# A nanobody against a Burkholderia head-tail connector protein

Target, the connector protein or possibly one domain of it: MRDERAGIVIDLTRAKLQCRVDGDEEDALIEGYIGAARIGVEKYLKRKLYDTPEALAAADDPSGLVVDDAHEHAMLLLIGEWYAHRESSGPATGELPHAVTWLISSDRFYTV

Starting nanobody: EVQLVESGGGLVQAGGSLRLSCVASGIDVDDSVLAWYRQPPGNERDWVATILDDITSYADSVKGRFTVSRDNAKNTLYLQMNSLEPEDTATYYCWDPDNNIWGQGTLVTVSS

Folding the sequences together gives this model.
Amino acid sequence: MRDERAGIVIDLTRAKLQCRVDGDEEDALIEGYIGAARIGVEKYLKRKLYDTPEALAAADDPSGLVVDDAHEHAMLLLIGEWYAHRESSGPATGELPHAVTWLISSDRFYTV
Amino acid sequence: EVQLVESGGGLVQAGGSLRLSCVASGIDVDDSVLAWYRQPPGNERDWVATILDDITSYADSVKGRFTVSRDNAKNTLYLQMNSLEPEDTATYYCWDPDNNIWGQGTLVTVSS
């Protein structure tokens, strides 16, 4: 569990479609967004995401979830938001987009 | 107000080592997703590493040579860079995806 997590839920092709990017010059930028999106969703949920039911079972993680379409869509929304504002330096709100929280808040694990 | 300030860049010879710092304010580094990116001259920003809690991930080009860590008492994120190569020459930025805030960057030049 403390090691690097396996897999990328959103592949580069899907992320580039979300961002409406045709070229490959920004692939390394967008790859970082893909990783951050997974971690950001897991942080919001306070739960780890697993690619398959078999991976979840093997991890023996009682708070873990198998990734689903809502989690994937939330990740794509984050990637698109960061890409759209990649040149911005204005004040941040510190809040996830409303569409993201609408999709995944029911899966959130509350520890206190 | 979230603010990230990088430092520690400089001129170093190939094979050398350098440690970069990113001092955060307005967030707690121990409760945040944070990342390092780098921008080689004339190129786009490339993802380098990401950290949340005990979870770290690295771009393939830096695995085994770079280590991300943090000092919660100083609210500071570090990037230890070893076995530096001329291709590591870039402006290095830290990034807070939750707030979509970037630091101003610190220049690292690796000479042969």

The site lay across target helices bearing L29, Y33, A36, I39, K43 and W82, and a loop running through A92 and G94. The nanobody met it with all three CDRs and several framework residues. Numbering is sequential along each chain, not by an antibody scheme.

All structures and binding effects here are model predictions, and experiments might show otherwise. Each variant was compared with its parent, the best design up to that point. Mutated positions always belong to the nanobody.

## CDR3 and the helical face

The first variant changed N to I at position 99 and N to T at position 100, both in CDR3. N99 had touched target A92 and hydrogen-bonded to the G94 backbone, while N100 lay against target W82. When the pair was modeled, the complex was destabilized. No reliable pose emerged, so neither mutation could be singled out.

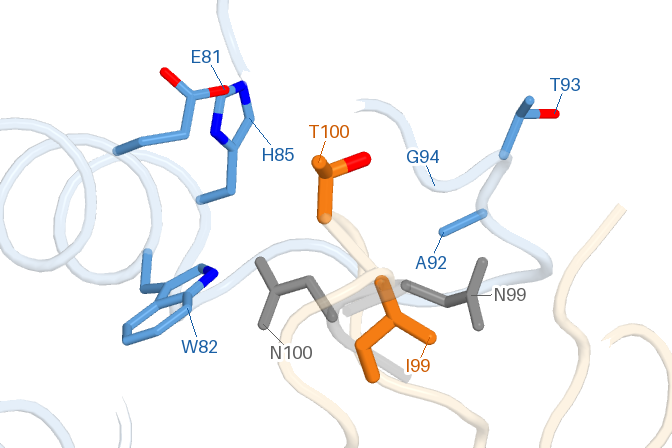
N to I at 99 and N to T at 100 near target W82, A92 and G94, with old side chains gray, new ones orange and target residues blue. Dashes in these pictures mark polar contacts in a single prediction; the text follows the consensus of the predictions, so the two can differ.

Next came V to L at position 33 (CDR1), S to A at 57 (CDR2), W to M at 95 and N to T at 99. V33 had touched target I39, S57 lacked a steady partner, and W95 lay against target Y33, A36 and W82. Taken together, these appeared to disfavor predicted binding. The pose was uncertain; losing the broad indole ring was one plausible cause.

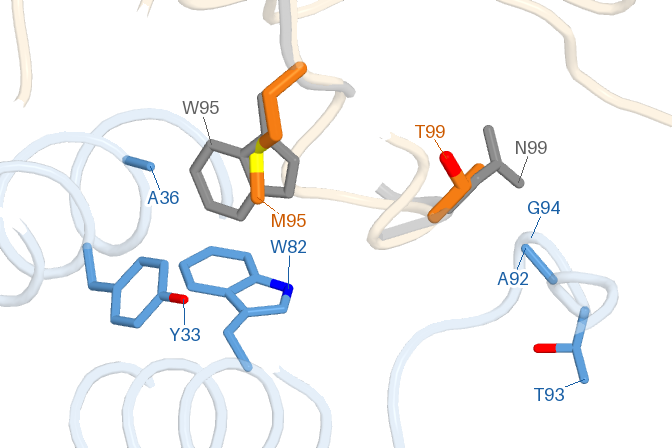
W to M at 95 and N to T at 99, overlaid on the parent's pose near target Y33, W82 and G94.

Another variant combined I to Y at position 55, where CDR2 grazed target R5, with W to F at 95. It was predicted to bind less avidly than the parent. Its placement was unresolved. Phenylalanine may cover the helical patch less fully than tryptophan, though the tyrosine could also have been responsible.

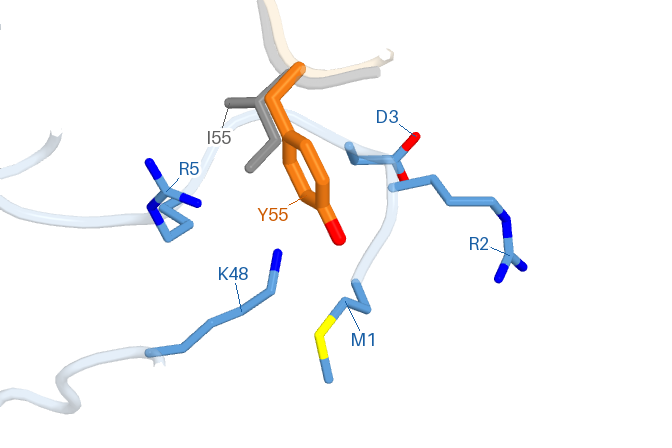
I to Y at 55, overlaid on the parent's pose near target D3 and R5.

## CDR2 and the edge of CDR1

The isoleucine grazing target R5 was then changed alone, I to T at position 55. In the model, the complex was stabilized, and this variant became the parent. T55 had no steady partner, so contacts did not explain the gain. A small polar residue may simply suit these charged surroundings.

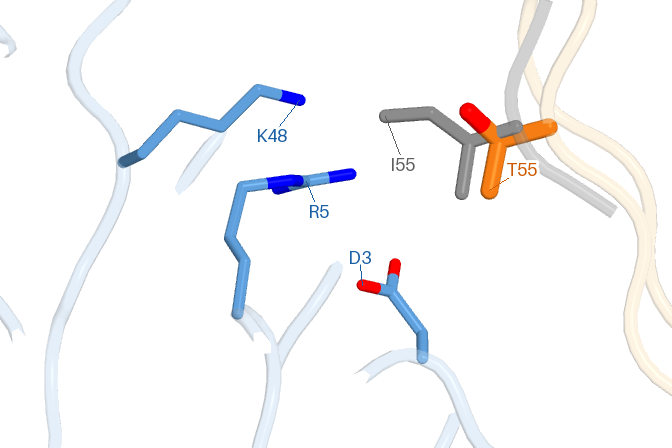
I to T at 55 near target D3, R5 and K48.

S to H at position 57 replaced a serine with no lasting target contact. On its own, it appeared binding-neutral in the prediction and was not kept. H57 brushed target I39, and the nanobody's T50 also settled against that residue, evidently to little effect.

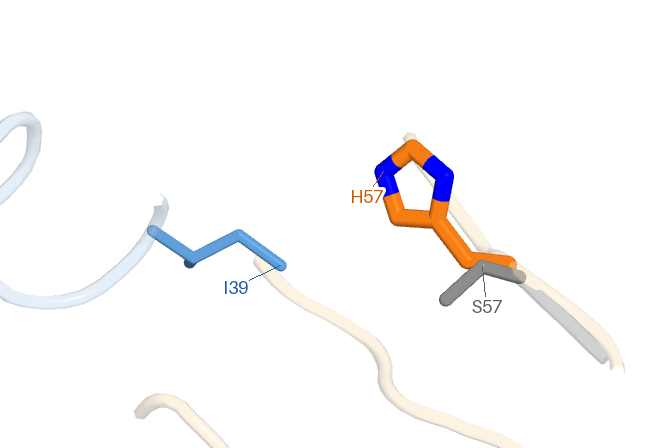
S to H at 57 near target I39.

In CDR1, D to P at position 31 accompanied S to A at 32. The D31 backbone had hydrogen-bonded to target K43, which S32 just reached. The variant was expected to bind far less avidly than the parent. No dependable pose remained. Proline restricts the backbone and may have distorted the loop.

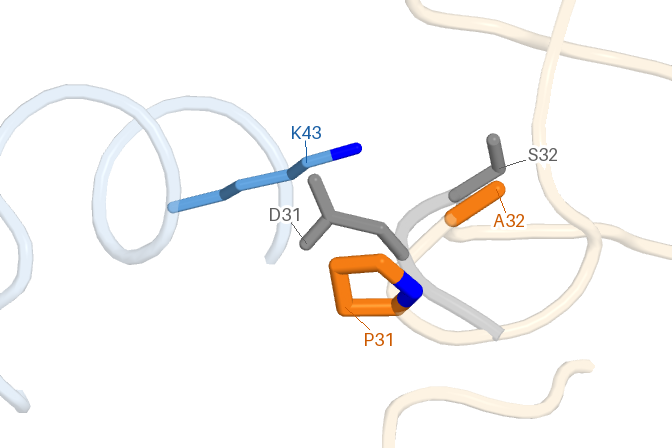
D to P at 31 and S to A at 32 near target K43.

D to T at position 31 and N to D at 100 altered the residues meeting target K43 and W82, respectively. Modeling this pair destabilized the complex. The binding geometry was uncertain, leaving no contacts to explain the loss.

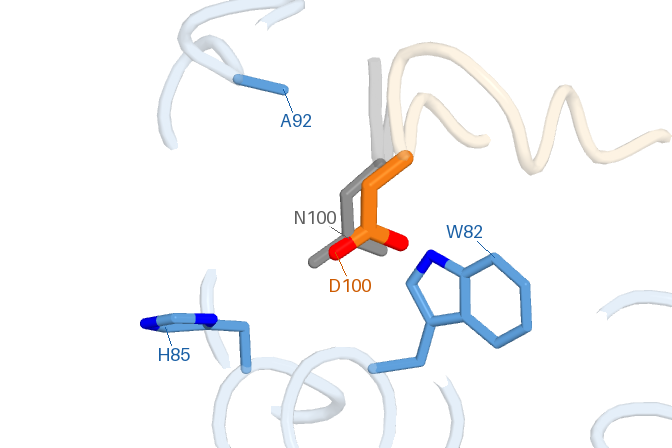
N to D at 100 near target W82, H85 and A92.

T to F at position 56 and Y to D at 58 replaced CDR2 residues that lacked steady partners. Together they appeared to favor predicted binding, and both were carried forward. F56 rested against target M1 and R2 and formed backbone-to-backbone hydrogen bonds with M1 and D3, while D58 made a salt bridge with R2. Strand-like pairing and complementary charge probably secured the target's N-terminus, although the two contributions were not separated.

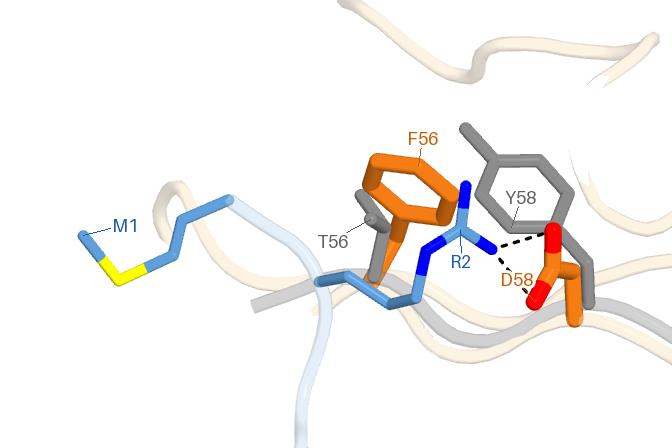
T to F at 56 and Y to D at 58 near target M1 and R2.

## The loops around target K43 and W82

D to H at position 31 was paired with N to S at 100. D31 still bonded to target K43, and N100 now both touched target W82 and hydrogen-bonded to the H85 backbone. The variant was predicted to bind less avidly than the parent. H31 preserved the backbone bond, but S100 only skimmed target W82, S88 and S89, suggesting that serine was too short.

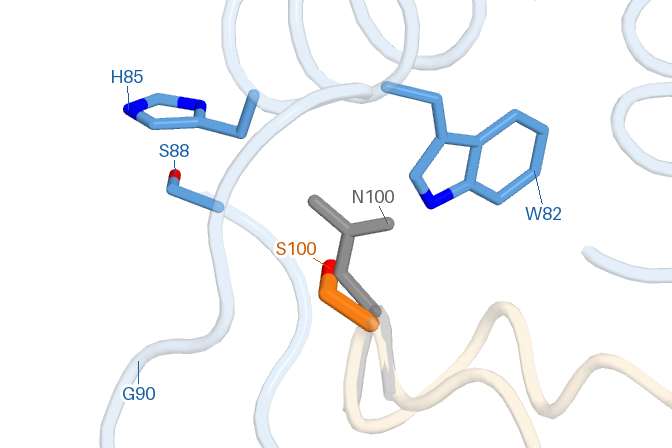
N to S at 100 near target W82, H85 and S88.

The next variant carried T to L at position 55, F to T at 56, D to Y at 58 and P to M at 97. The CDR2 residues had held target M1, R2 and D3. P97, in CDR3, had nestled against target A36 and W82, with a backbone hydrogen bond to W82. The modeled complex was strongly destabilized. No pose could be trusted, plausibly because both the N-terminal and helical contacts were disturbed.

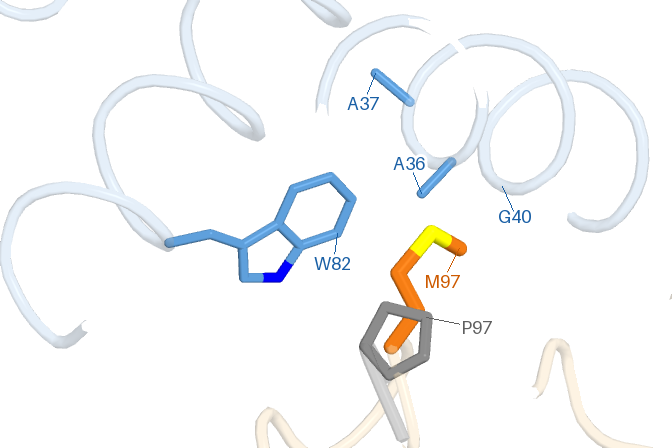
P to M at 97, overlaid on the parent's pose near target A36, G40 and W82.

S to R at position 32, T to L at 55, P to F at 97 and N to D at 100 changed residues meeting target K43, D3, A36 and W82, respectively. As a set, they appeared to disfavor predicted binding strongly. The pose was again unresolved. Phenylalanine may have crowded the helix, and arginine may have repelled target K43.

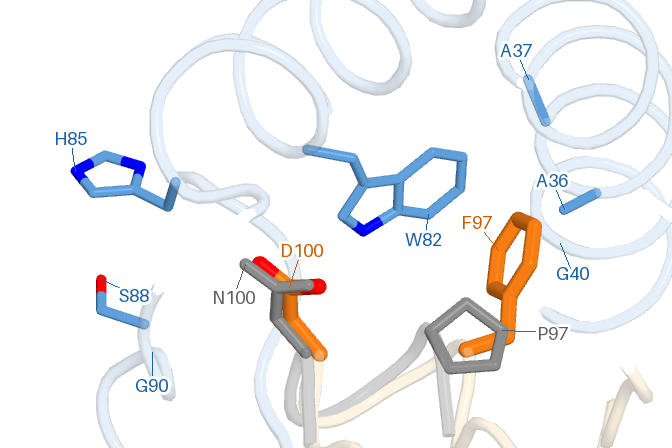
P to F at 97 and N to D at 100, overlaid on the parent's pose near target A36, W82 and H85.

Another set comprised S to Y at position 32, L to I at 52 (CDR2), N to Y at 99 and I to L at 101 (CDR3). S32 had grazed target K43, L52 touched I39 and K43, N99 bonded to G94, and I101 touched S89. The variant was expected to bind about as well as the parent, which was retained. Y99 spread over target A92, T93 and G94, but I52 kept only I39, L101 lacked a partner, and D31 lost its bond to K43. Gains and losses may have canceled.

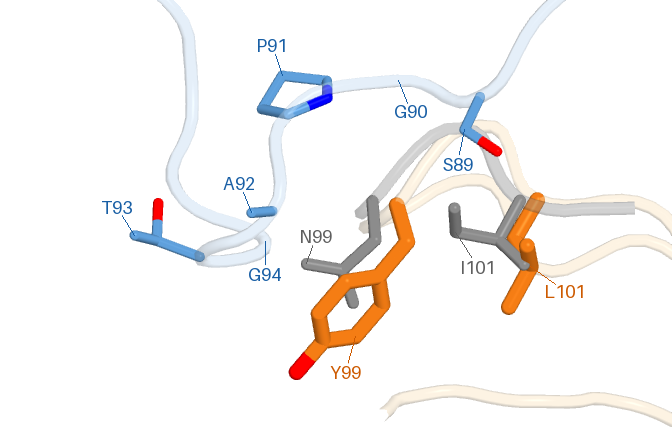
N to Y at 99 and I to L at 101 near target S89, A92, T93 and G94.

D to E at position 31 and N to D at 100 revisited the bonds to target K43 and H85. When these were modeled, stability was essentially unaffected, and the parent stood. E31 kept its backbone bond, and D100 stayed against target W82 without the H85 bond. The nanobody's R45 lost a salt bridge to target E87. Aspartate at 100 was thus apparently tolerable in this setting.

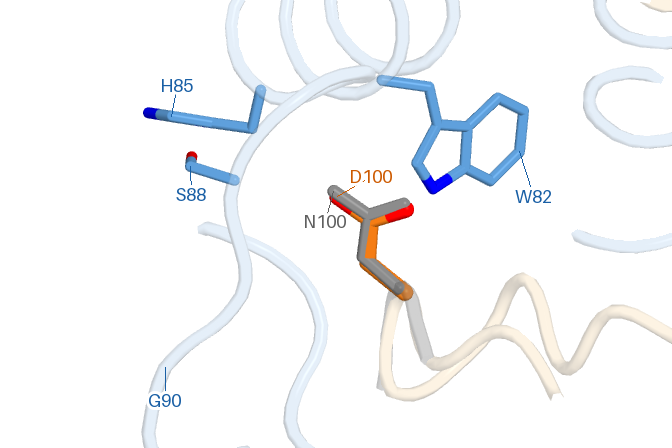
N to D at 100 near target W82 and H85.

D to E at position 31 recurred with V to I at 33, T to S at 55 and W to L at 95. The old residues had met target K43, I39, D3 and the Y33/A36/W82 patch, respectively. Collectively, the mutations appeared highly unfavorable to predicted binding. No reliable pose was found, as with the earlier replacements of W95, making that loss a likely but unproven cause.

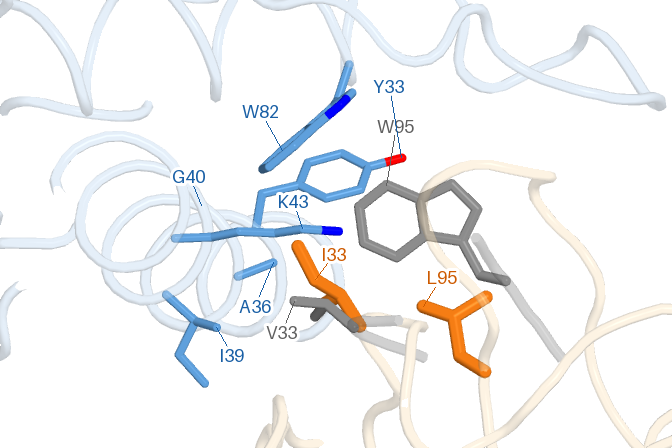
V to I at 33 and W to L at 95 near target Y33, A36, I39 and W82.

## The rims of the site

L to D at position 52 came with N to T at 99. L52 had touched target I39 and K43, and N99 had bonded to the G94 backbone. The variant was predicted to bind more avidly and became the parent. D52 stayed against target I39 and formed a salt bridge with K43, which the nanobody's V33 now also touched, while T99 only brushed G94. The new charge pair may have outweighed lost bonds from the nanobody's D31, Y37 and R45.

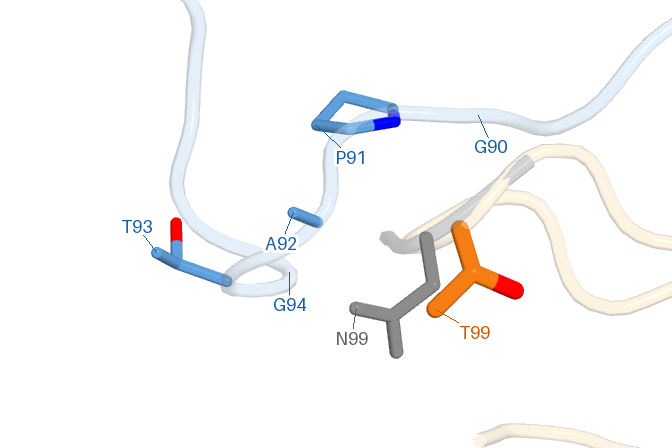
N to T at 99 near target A92, T93 and G94.

D to E at position 31 was next joined by D to Y at 98, in CDR3. By then D31 only grazed target K43, and D98 lay against G94. The modeled complex was about as stable as before, so neither was kept. Y98 hydrogen-bonded to the target's G94 backbone and reached E95 and L96, yet the wider contact brought no evident benefit.

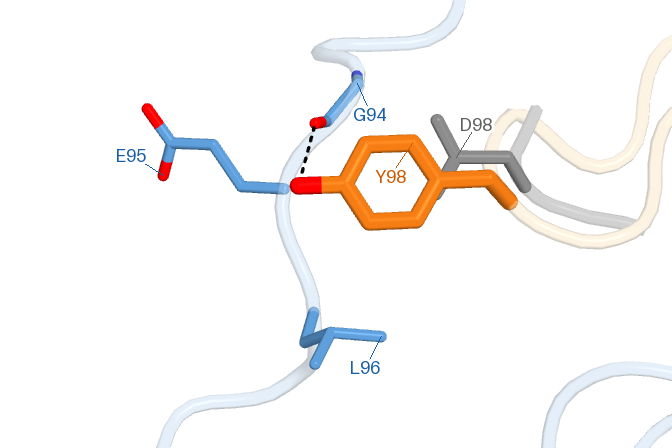
D to Y at 98 near target G94, E95 and L96.

P to K at position 97 replaced the proline seated against target A36 and W82. Taken on its own, it appeared to disfavor predicted binding severely. No credible pose survived. As with methionine and phenylalanine, a larger side chain probably fitted poorly, and the loop lost proline's rigidity.

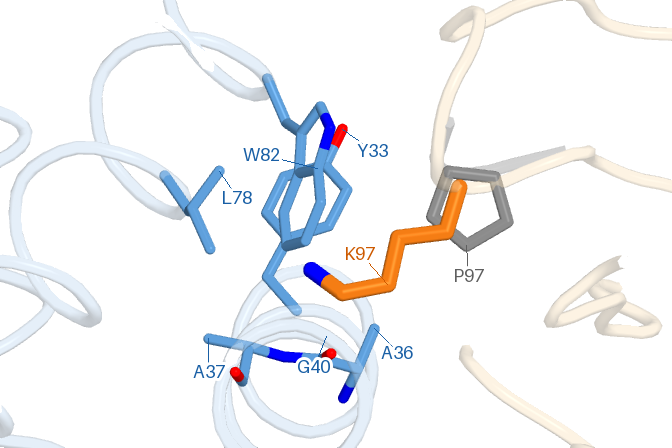
P to K at 97, overlaid on the parent's pose near target Y33, A36 and W82.

V to P at position 33, S to H at 57, D to E at 98 and N to E at 100 were made together. V33 had touched target I39 and K43, S57 had no steady partner, D98 met G94, and N100 bonded to the backbone of W82 and H85. The variant was expected to bind more avidly than the parent, and all four were kept. P33 retained valine's partners, H57 met target D3, and E98 grazed G94. E100 lay along target E81, W82 and H85, hydrogen-bonding to H85, and the nanobody's R45 regained its salt bridge. Glutamate's reach may have helped, despite the like charge of E81 and the loss of D52's bridge to K43, but no mutation was isolated.

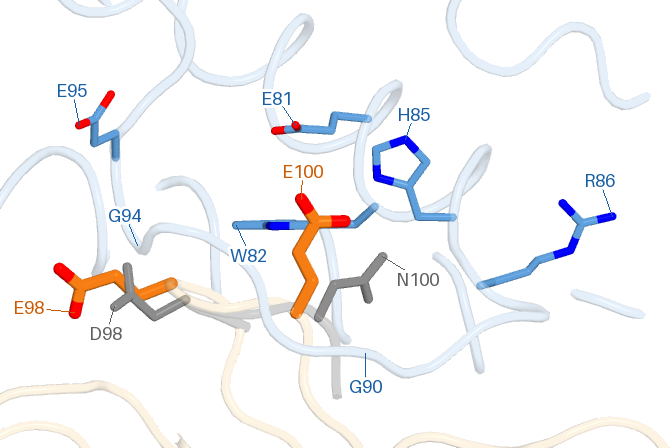
D to E at 98 and N to E at 100 near target E81, W82, H85 and G94.

## What the target asks of a binder

That variant was the best overall, with predicted binding far better than the start's and a moderately confident interface.

Final nanobody: EVQLVESGGGLVQAGGSLRLSCVASGIDVDDSPLAWYRQPPGNERDWVATIDDDTFHDADSVKGRFTVSRDNAKNTLYLQMNSLEPEDTATYYCWDPETEIWGQGTLVTVSS

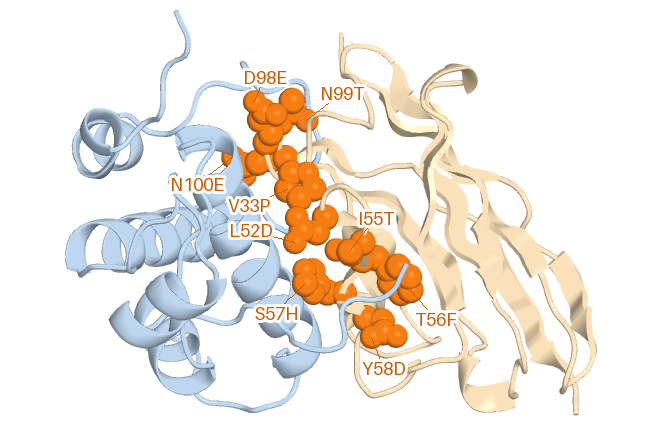
The final complex, with target pale blue, nanobody pale orange and side chains that differ from the start as orange spheres.

The predictions favored a nonpolar center: a large aromatic at nanobody position 95 against target Y33 and W82, and a compact proline at 97 against A36 and W82. Framework residues Y37, R45 and W47, never varied, added contacts around target L29, E87 and G32.

At the target's N-terminus, the models favored threonine at 55, an aromatic at 56 with its backbone paired to M1 and D3, and an acid at 58 facing R2. Elsewhere, the best design placed proline at 33 against target I39, acids at 52 and 53 (the latter finally bridging to K43), and glutamate at 100 reaching H85.

The predictions argued most clearly against a long, charged residue at 97. Evidence from combined mutations also discouraged other bulky residues there, smaller ones at 95, proline at 31, and serine or threonine at 100. Tyrosines extending toward target G94 added contact without a predicted gain.